The target is S-adenosylmethionine decarboxylase proenzyme from the TACK group: MAKMKVLGRHIIAELHGCDPGLLTDLDRAIEILREAVRVSGATYLGEFHRVFEPWGGFTAIVALAESHISIHTWPEYRYAALDIFTCGETADPWRAYEYIVDAYKPERVNVTEVKRGLVKIEELLKAR

The starting design is a 64-residue minibinder: SDEEELYEEYREAFKEAFDDFFDNYPEEVFAGAPGVSLGEPPAASLAFSQYMFDFSVRWRLEHS

Predicted complex (target, then binder):
Amino acid sequence: MAKMKVLGRHIIAELHGCDPGLLTDLDRAIEILREAVRVSGATYLGEFHRVFEPWGGFTAIVALAESHISIHTWPEYRYAALDIFTCGETADPWRAYEYIVDAYKPERVNVTEVKRGLVKIEELLKAR
Amino acid sequence: SDEEELYEEYREAFKEAFDDFFDNYPEEVFAGAPGVSLGEPPAASLAFSQYMFDFSVRWRLEHS
């Protein structure tokens, strides 16, 4: 009986001043995200991506048993948006955050953690 | 095994949700100059995060 669930922890990070070469290197991004999953203790389930023209920015997301980690890059602004969602108690999203930020070496980061509140199951079913 | 079957089912559903999101947000919105030039987080990035979060929660509730 699951009427209400604590949805999880959401780390939202704005990475400014990243090397555009890293922000167009999708293969490297996937490697970085997979290692971030490993160090966080989350369970990796898969990876998906889209590459956008004309600057070669991308969206990459790794699916986790506890939720997901995504990065969106805009090399034209030397900027990346990082989102780490975890549900449950076994994964440490801050370990993943630290690994990813260290790999991208941004000049400046704005970061916030948001606890996502309870969601009634009937509201989720309406979104079908 | 049961774990491998669940993993594959989740992975397939996750891909469908990911692809479905881009049916509603043309890839051109992610290229160019989304909300960053306006001093705000890009609207498409926020919408993507919320959509995948809602999917993940729904999937967990249906398979918990």
């Amino acid at each position: 009986m699951a009427k209400m669930k604590v949805l999880g922890r959401h780390i939202i990070a704005e990475l400014h001043g990243c090397d555009p070469g890293l922000l167009t290197d999708l293969d490297r991004a996937i490697e970085i995200l997979r290692e971030a999953v490993r160090v966080s203790g989350a369970t990796y389930l898969g990876e998906f991506h889209r590459v956008f023209e004309p600057w070669g920015g991308f969206t990459a997301i790794v699916a986790l048993a506890e939720s997901h980690i995504s990065i969106h890059t805009w090399p034209e602004y030397r900027y990346a948006a990082l989102d780490i969602f975890t549900c449950g108690e076994t994964a440490d999203p801050w370990r993943a955050y630290e690994y990813i930020v260290d790999a991208y070496k941004p000049e400046r980061v704005n970061v916030t953690e948001v606890k996502r509140g309870l969601v009634k199951i009937e509201e989720l079913l309406k979104a079908r | 095994s049961d774990e491998e079957e669940l993993y594959e089912e989740y992975r397939e559903a996750f891909k469908e949700a990911f692809d479905d999101f881009f049916d509603n947000y043309p890839e051109e919105v992610f290229a160019g100059a989304p909300g960053v030039s306006l001093g705000e987080p890009p609207a498409a990035s926020l919408a993507f995060s919320q959509y995948m979060f809602d999917f993940s929660v729904r999937w967990r509730l249906e398979h918990s």

The site lies mainly on the target's β-strands, which present nonpolar side chains such as L45, F48, F52, I61, W74 and F85 alongside the charged R50, D83 and R116. The binder meets them with three helices and a loop. All structures and binding outcomes here are computed rather than measured. Each trial makes one change to the best binder so far, the incumbent.

The first trial changes Y to L at position 10, where the helix 1 tyrosine rests against target L45. Predicted binding improves, and the variant becomes the incumbent. Leucine keeps that contact and adds target A65, while binder F30 settles against target W74. A compact aliphatic group probably fits this nonpolar patch better.

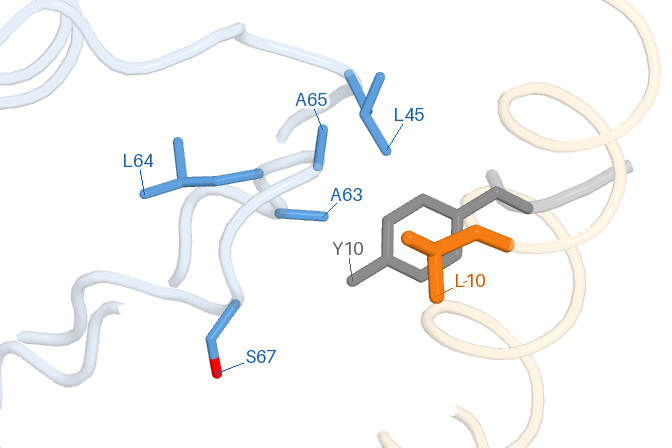
Y to L at position 10, with the old side chain gray, the new one orange, and target residues including L45 and A65 blue. Dashes in these pictures mark polar contacts in a single prediction; the text counts only contacts that most of the models share.

Next comes F to D at position 30, in helix 2, whose phenylalanine touches target F52, H72 and W74. Modelled binding moves downward, and the incumbent stays. Aspartate makes no lasting contact, losing even the backbone hydrogen bond to W74, and binder E27 leaves F52. A short, charged group seems ill suited to these aromatic surroundings.

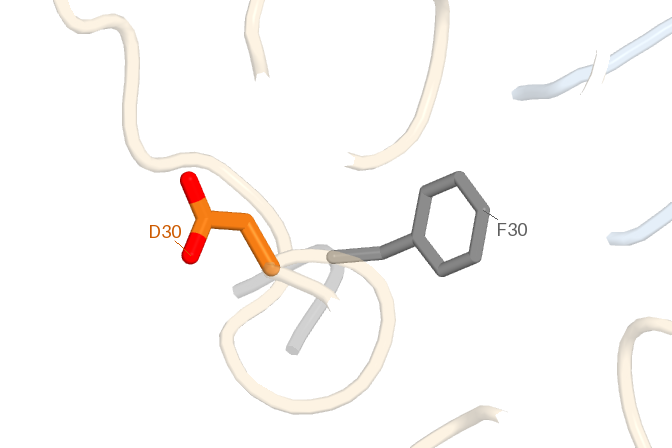
F to D at position 30, with the old binder laid onto the new pose and no target residue near enough to draw.

The third trial changes P to M at position 41, a helix 3 proline lying against target E14. This variant is predicted to be a stronger binder and is carried forward. Methionine reaches target W74, Y77 and Y79, and its flexible chain plausibly adapts to their rings. Nearby contacts rearrange: binder V29 gains a backbone hydrogen bond to W74 and binder L38 meets Y77, while binder A33 and P42 leave W74.

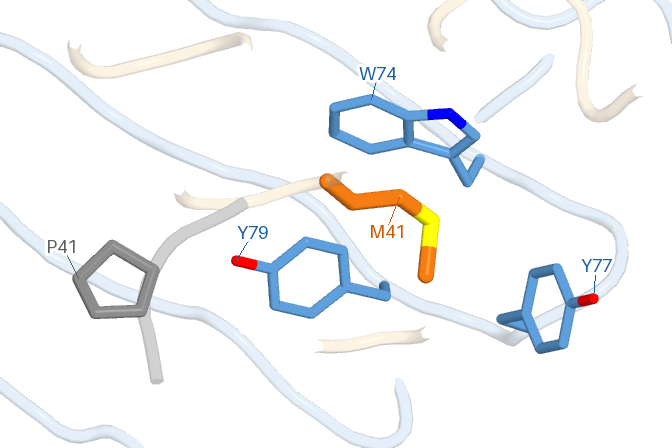
P to M at position 41 beside target W74, Y77 and Y79, with the old binder laid onto the new pose.

F to M at position 14 replaces a helix 1 ring that contacts target F48, A63, S67 and H68. The modelled complex suggests little change in binding, so phenylalanine stays. Methionine retains only A63, and the contacts do not explain why the loss costs so little.

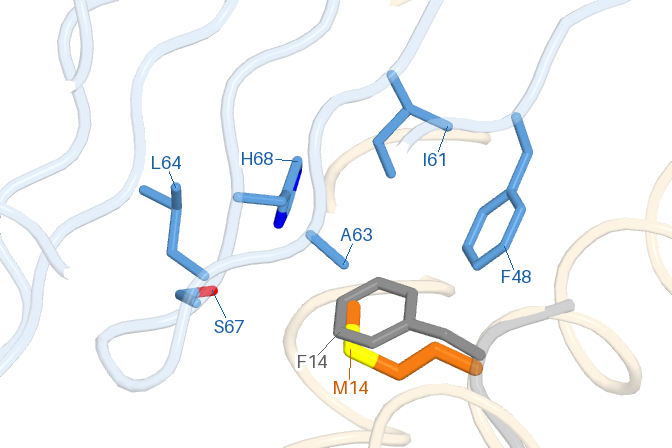
F to M at position 14, with target residues including F48, A63, S67 and H68.

Earlier in helix 1, Y to M at position 7 replaces a tyrosine touching target T43, L45 and A65. The change is predicted to be neutral and is not kept. Methionine touches L45 alone, which may be all this position needs.

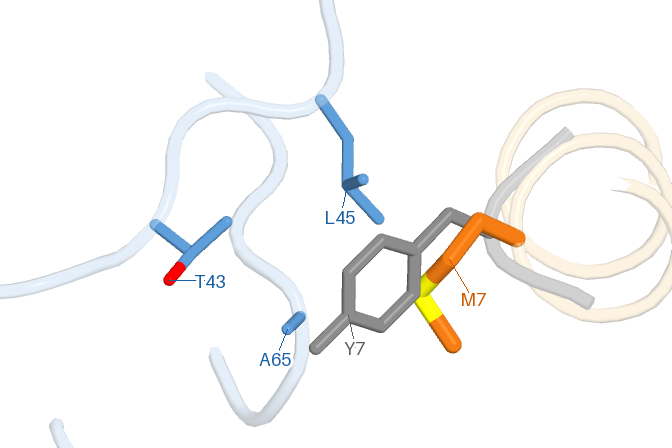
Y to M at position 7, with target T43, L45 and A65.

The sixth trial changes A to S at position 31, where helix 2 meets target F52. Predicted binding is essentially unchanged, and alanine remains. Serine only grazes target F52 through W55 and E76, so its hydroxyl apparently finds no useful partner.

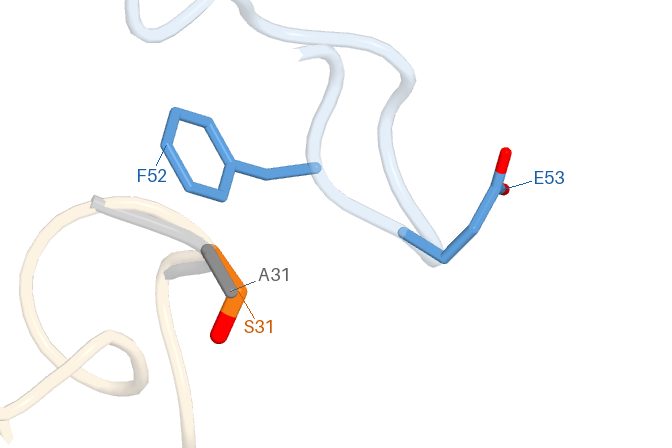
A to S at position 31, with target F52 and E53.

F to H at position 18 alters a helix 1 residue lying across target F48, H49, R50, T59 and I61. Computed binding falls relative to the incumbent, which is retained. Histidine keeps only F48 and R50 of these, and hydrogen bonds from helix 3 rearrange. The smaller, more polar ring probably covers this stretch of sheet less well.

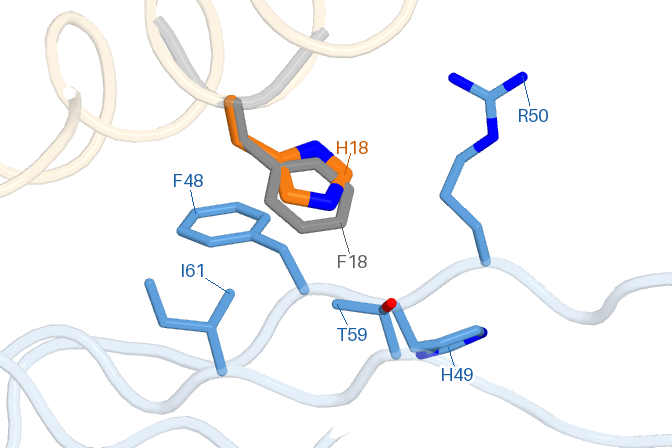
F to H at position 18, with target F48, H49, R50, T59 and I61.

Y to R at position 7 revisits the tyrosine beside target T43, L45 and A65. The variant is expected to bind much like the incumbent and is set aside. Arginine, like methionine, keeps just L45, consistent with a tolerant position where a long side chain can stand in for the ring.

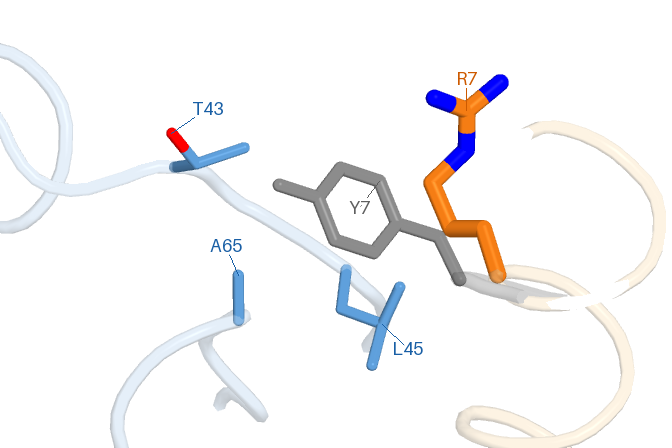
Y to R at position 7, with target T43, L45 and A65.

The ninth trial changes M to F at position 41, where methionine lies among target W74, Y77 and Y79. The modelled complex suggests looser binding, so methionine stays. Phenylalanine instead contacts target I12, A81 and L82, and the links from binder V29 to W74 and binder L38 to Y77 disappear. The rigid ring may not fit where methionine does, so hydrophobicity alone seems insufficient.

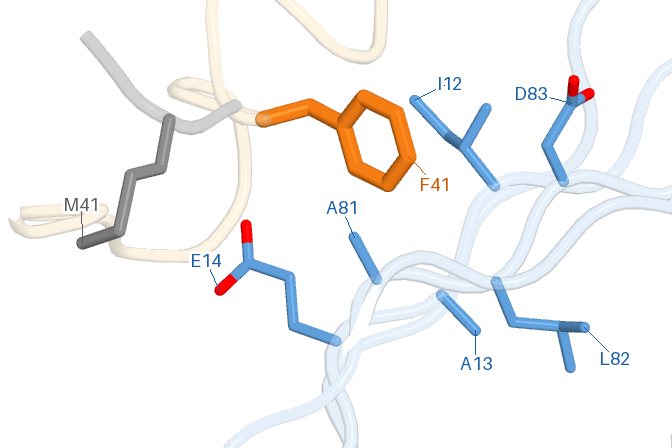
M to F at position 41 near target I12, A81 and L82, with the old binder laid onto the new pose.

Further along helix 3, F to W at position 53 enlarges a ring touching target F85 and R116. The predicted effect is neutral, and the incumbent stands. Tryptophan keeps F85 but trades R116 for target G8, S67 and C87, so gains and losses may cancel.

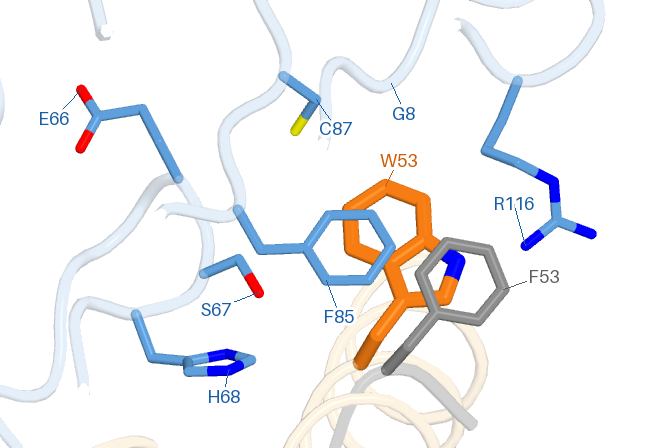
F to W at position 53, with target residues including G8, S67, F85, C87 and R116.

Q to D at position 50 replaces a helix 3 glutamine that hydrogen-bonds to target R116. Predicted binding stays about the same, and glutamine is retained. Aspartate forms a salt bridge with that arginine, but the cost of drawing charged groups out of water may offset the added attraction.

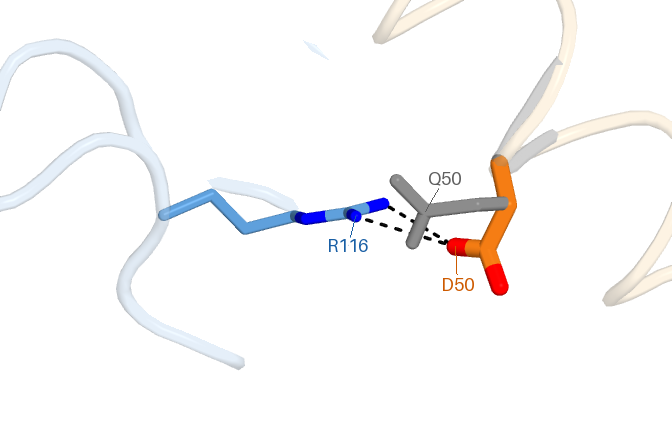
Q to D at position 50, with target R116.

The twelfth trial changes E to Y at position 27, a helix 2 glutamate that forms a salt bridge with target R50 and touches target F52. Modelled binding moves upward, making this the new incumbent. Tyrosine gives up the salt bridge, keeps F52 and hydrogen-bonds to the backbone of target E53. In the binder's loop, A33 gains backbone hydrogen bonds to target W55 and E76, although binder F30 loses its bond to target W74. Closer engagement of the target loop around E53 and W55 probably outweighs the losses.

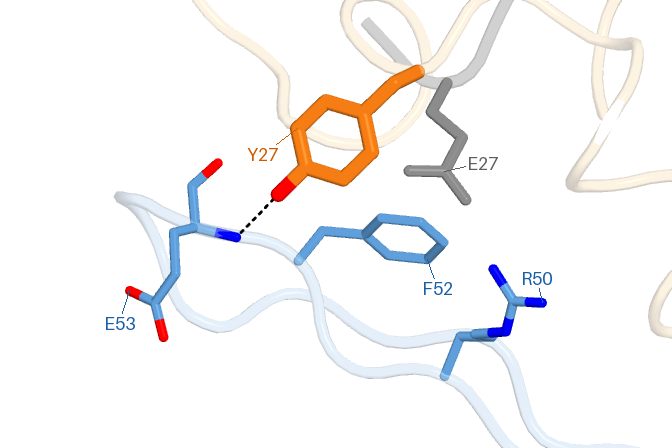
E to Y at position 27, with target R50, F52 and E53.

D to E at position 19 lengthens the helix 1 acid paired with target R50. The variant is predicted to bind about as well as the incumbent and is not adopted. Glutamate holds no persistent contact, which suggests that this salt bridge contributes little.

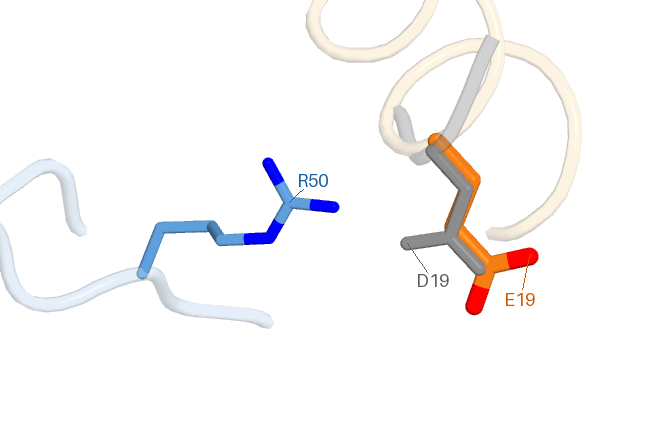
D to E at position 19, with target R50.

P to F at position 42 replaces a helix 3 proline that only brushes target E14 and Y79. The model indicates no real change in binding, and proline stays. Phenylalanine rests on target I12 and E14, but binder A33 loses its bonds to target W55 and E76, possibly cancelling the local gain.

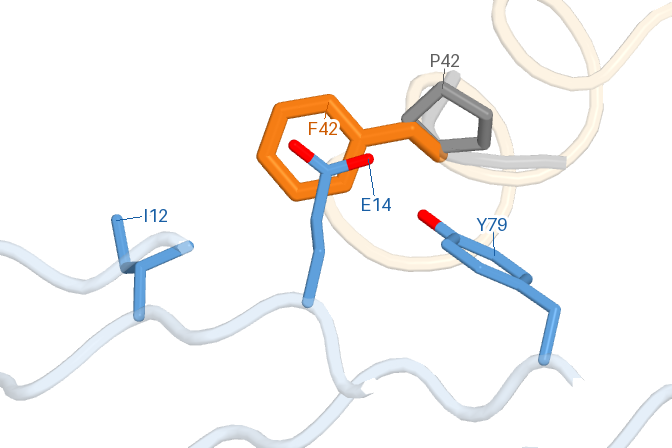
P to F at position 42, with target I12, E14 and Y79.

F to I at position 30 returns to the ring set against target F52, H72 and W74. The change is predicted to be strongly detrimental and is discarded. Isoleucine touches F52 and makes a backbone hydrogen bond to W74, but no longer lies against H72 or W74. Binder V29 and A33 also lose their bonds to target W74 and W55, respectively. Together with the aspartate result, this suggests a need for a broad aromatic face, though the contacts do not fully explain why this drop is larger.

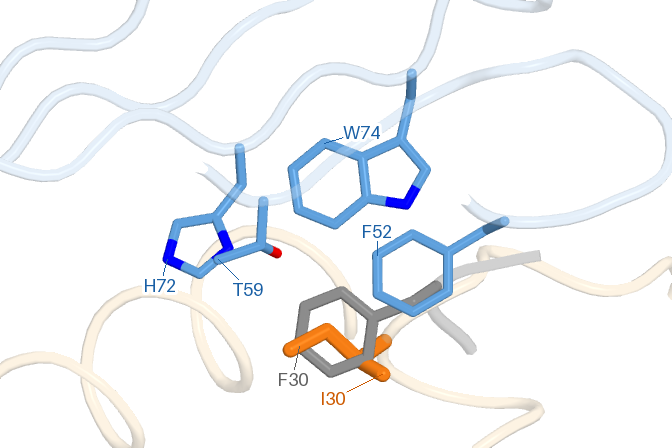
F to I at position 30, with target F52, T59, H72 and W74.

K to M at position 15 removes the charge from a helix 1 residue lying against target F48. Predicted binding is reduced, so lysine remains. Methionine keeps the same contact, while the distant binder A33 loses its bonds to target W55 and E76. Those losses also accompany the neutral change at position 42, so the contacts leave this result unexplained.

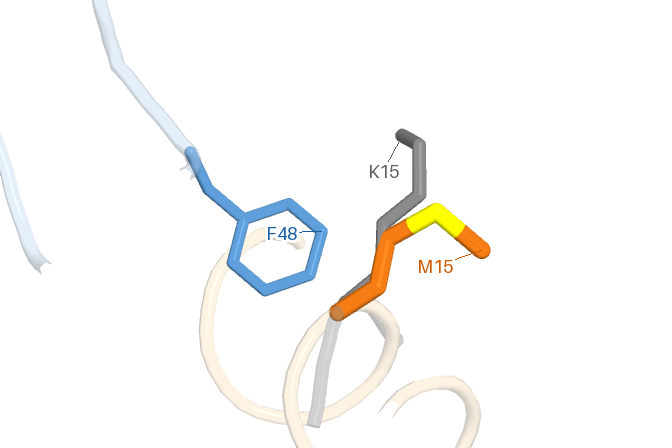
K to M at position 15, with target F48.

The best design combines Y to L at position 10, P to M at position 41 and E to Y at position 27. It is predicted to bind far better than the starting design, and its interface is modelled with confidence.

Its sequence is: SDEEELYEELREAFKEAFDDFFDNYPYEVFAGAPGVSLGEMPAASLAFSQYMFDFSVRWRLEHS

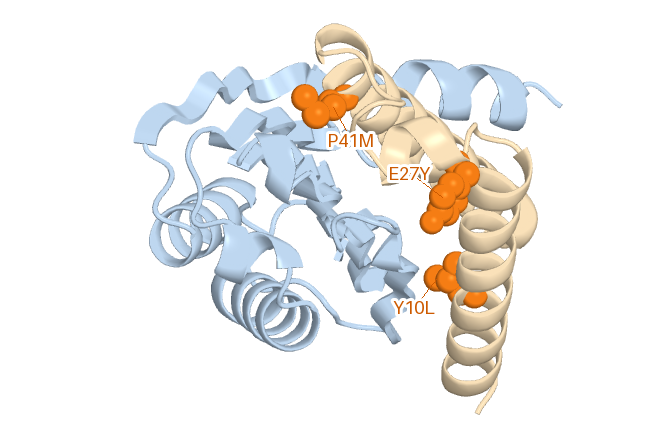
The whole final complex, with the target pale blue, the binder pale orange and side chains that differ from the start as orange spheres.

For this target, the predictions favor a broad nonpolar face with side chains matched in shape to each patch. On the binder, that means leucine at position 10 for target L45, phenylalanine at 18 across target F48 and I61, and phenylalanine at 30 against target F52, H72 and W74. They also favor tyrosine at 27, which reaches the target E53 backbone, flexible methionine at 41 among target W74, Y77 and Y79, and, for unclear reasons, lysine over methionine at 15. Binder F22, F48 and M52 add nonpolar contacts and binder S49 hydrogen-bonds to target D83, although these positions are untested.

Binder positions 7, 14, 19, 31, 42, 50 and 53 tolerate the replacements tried, and making a salt bridge at 50 or losing one at 19 has little predicted effect. The changes to avoid, on these predictions, are losing the aromatic ring at 30, placing a smaller polar ring at 18 and putting a rigid ring at 41.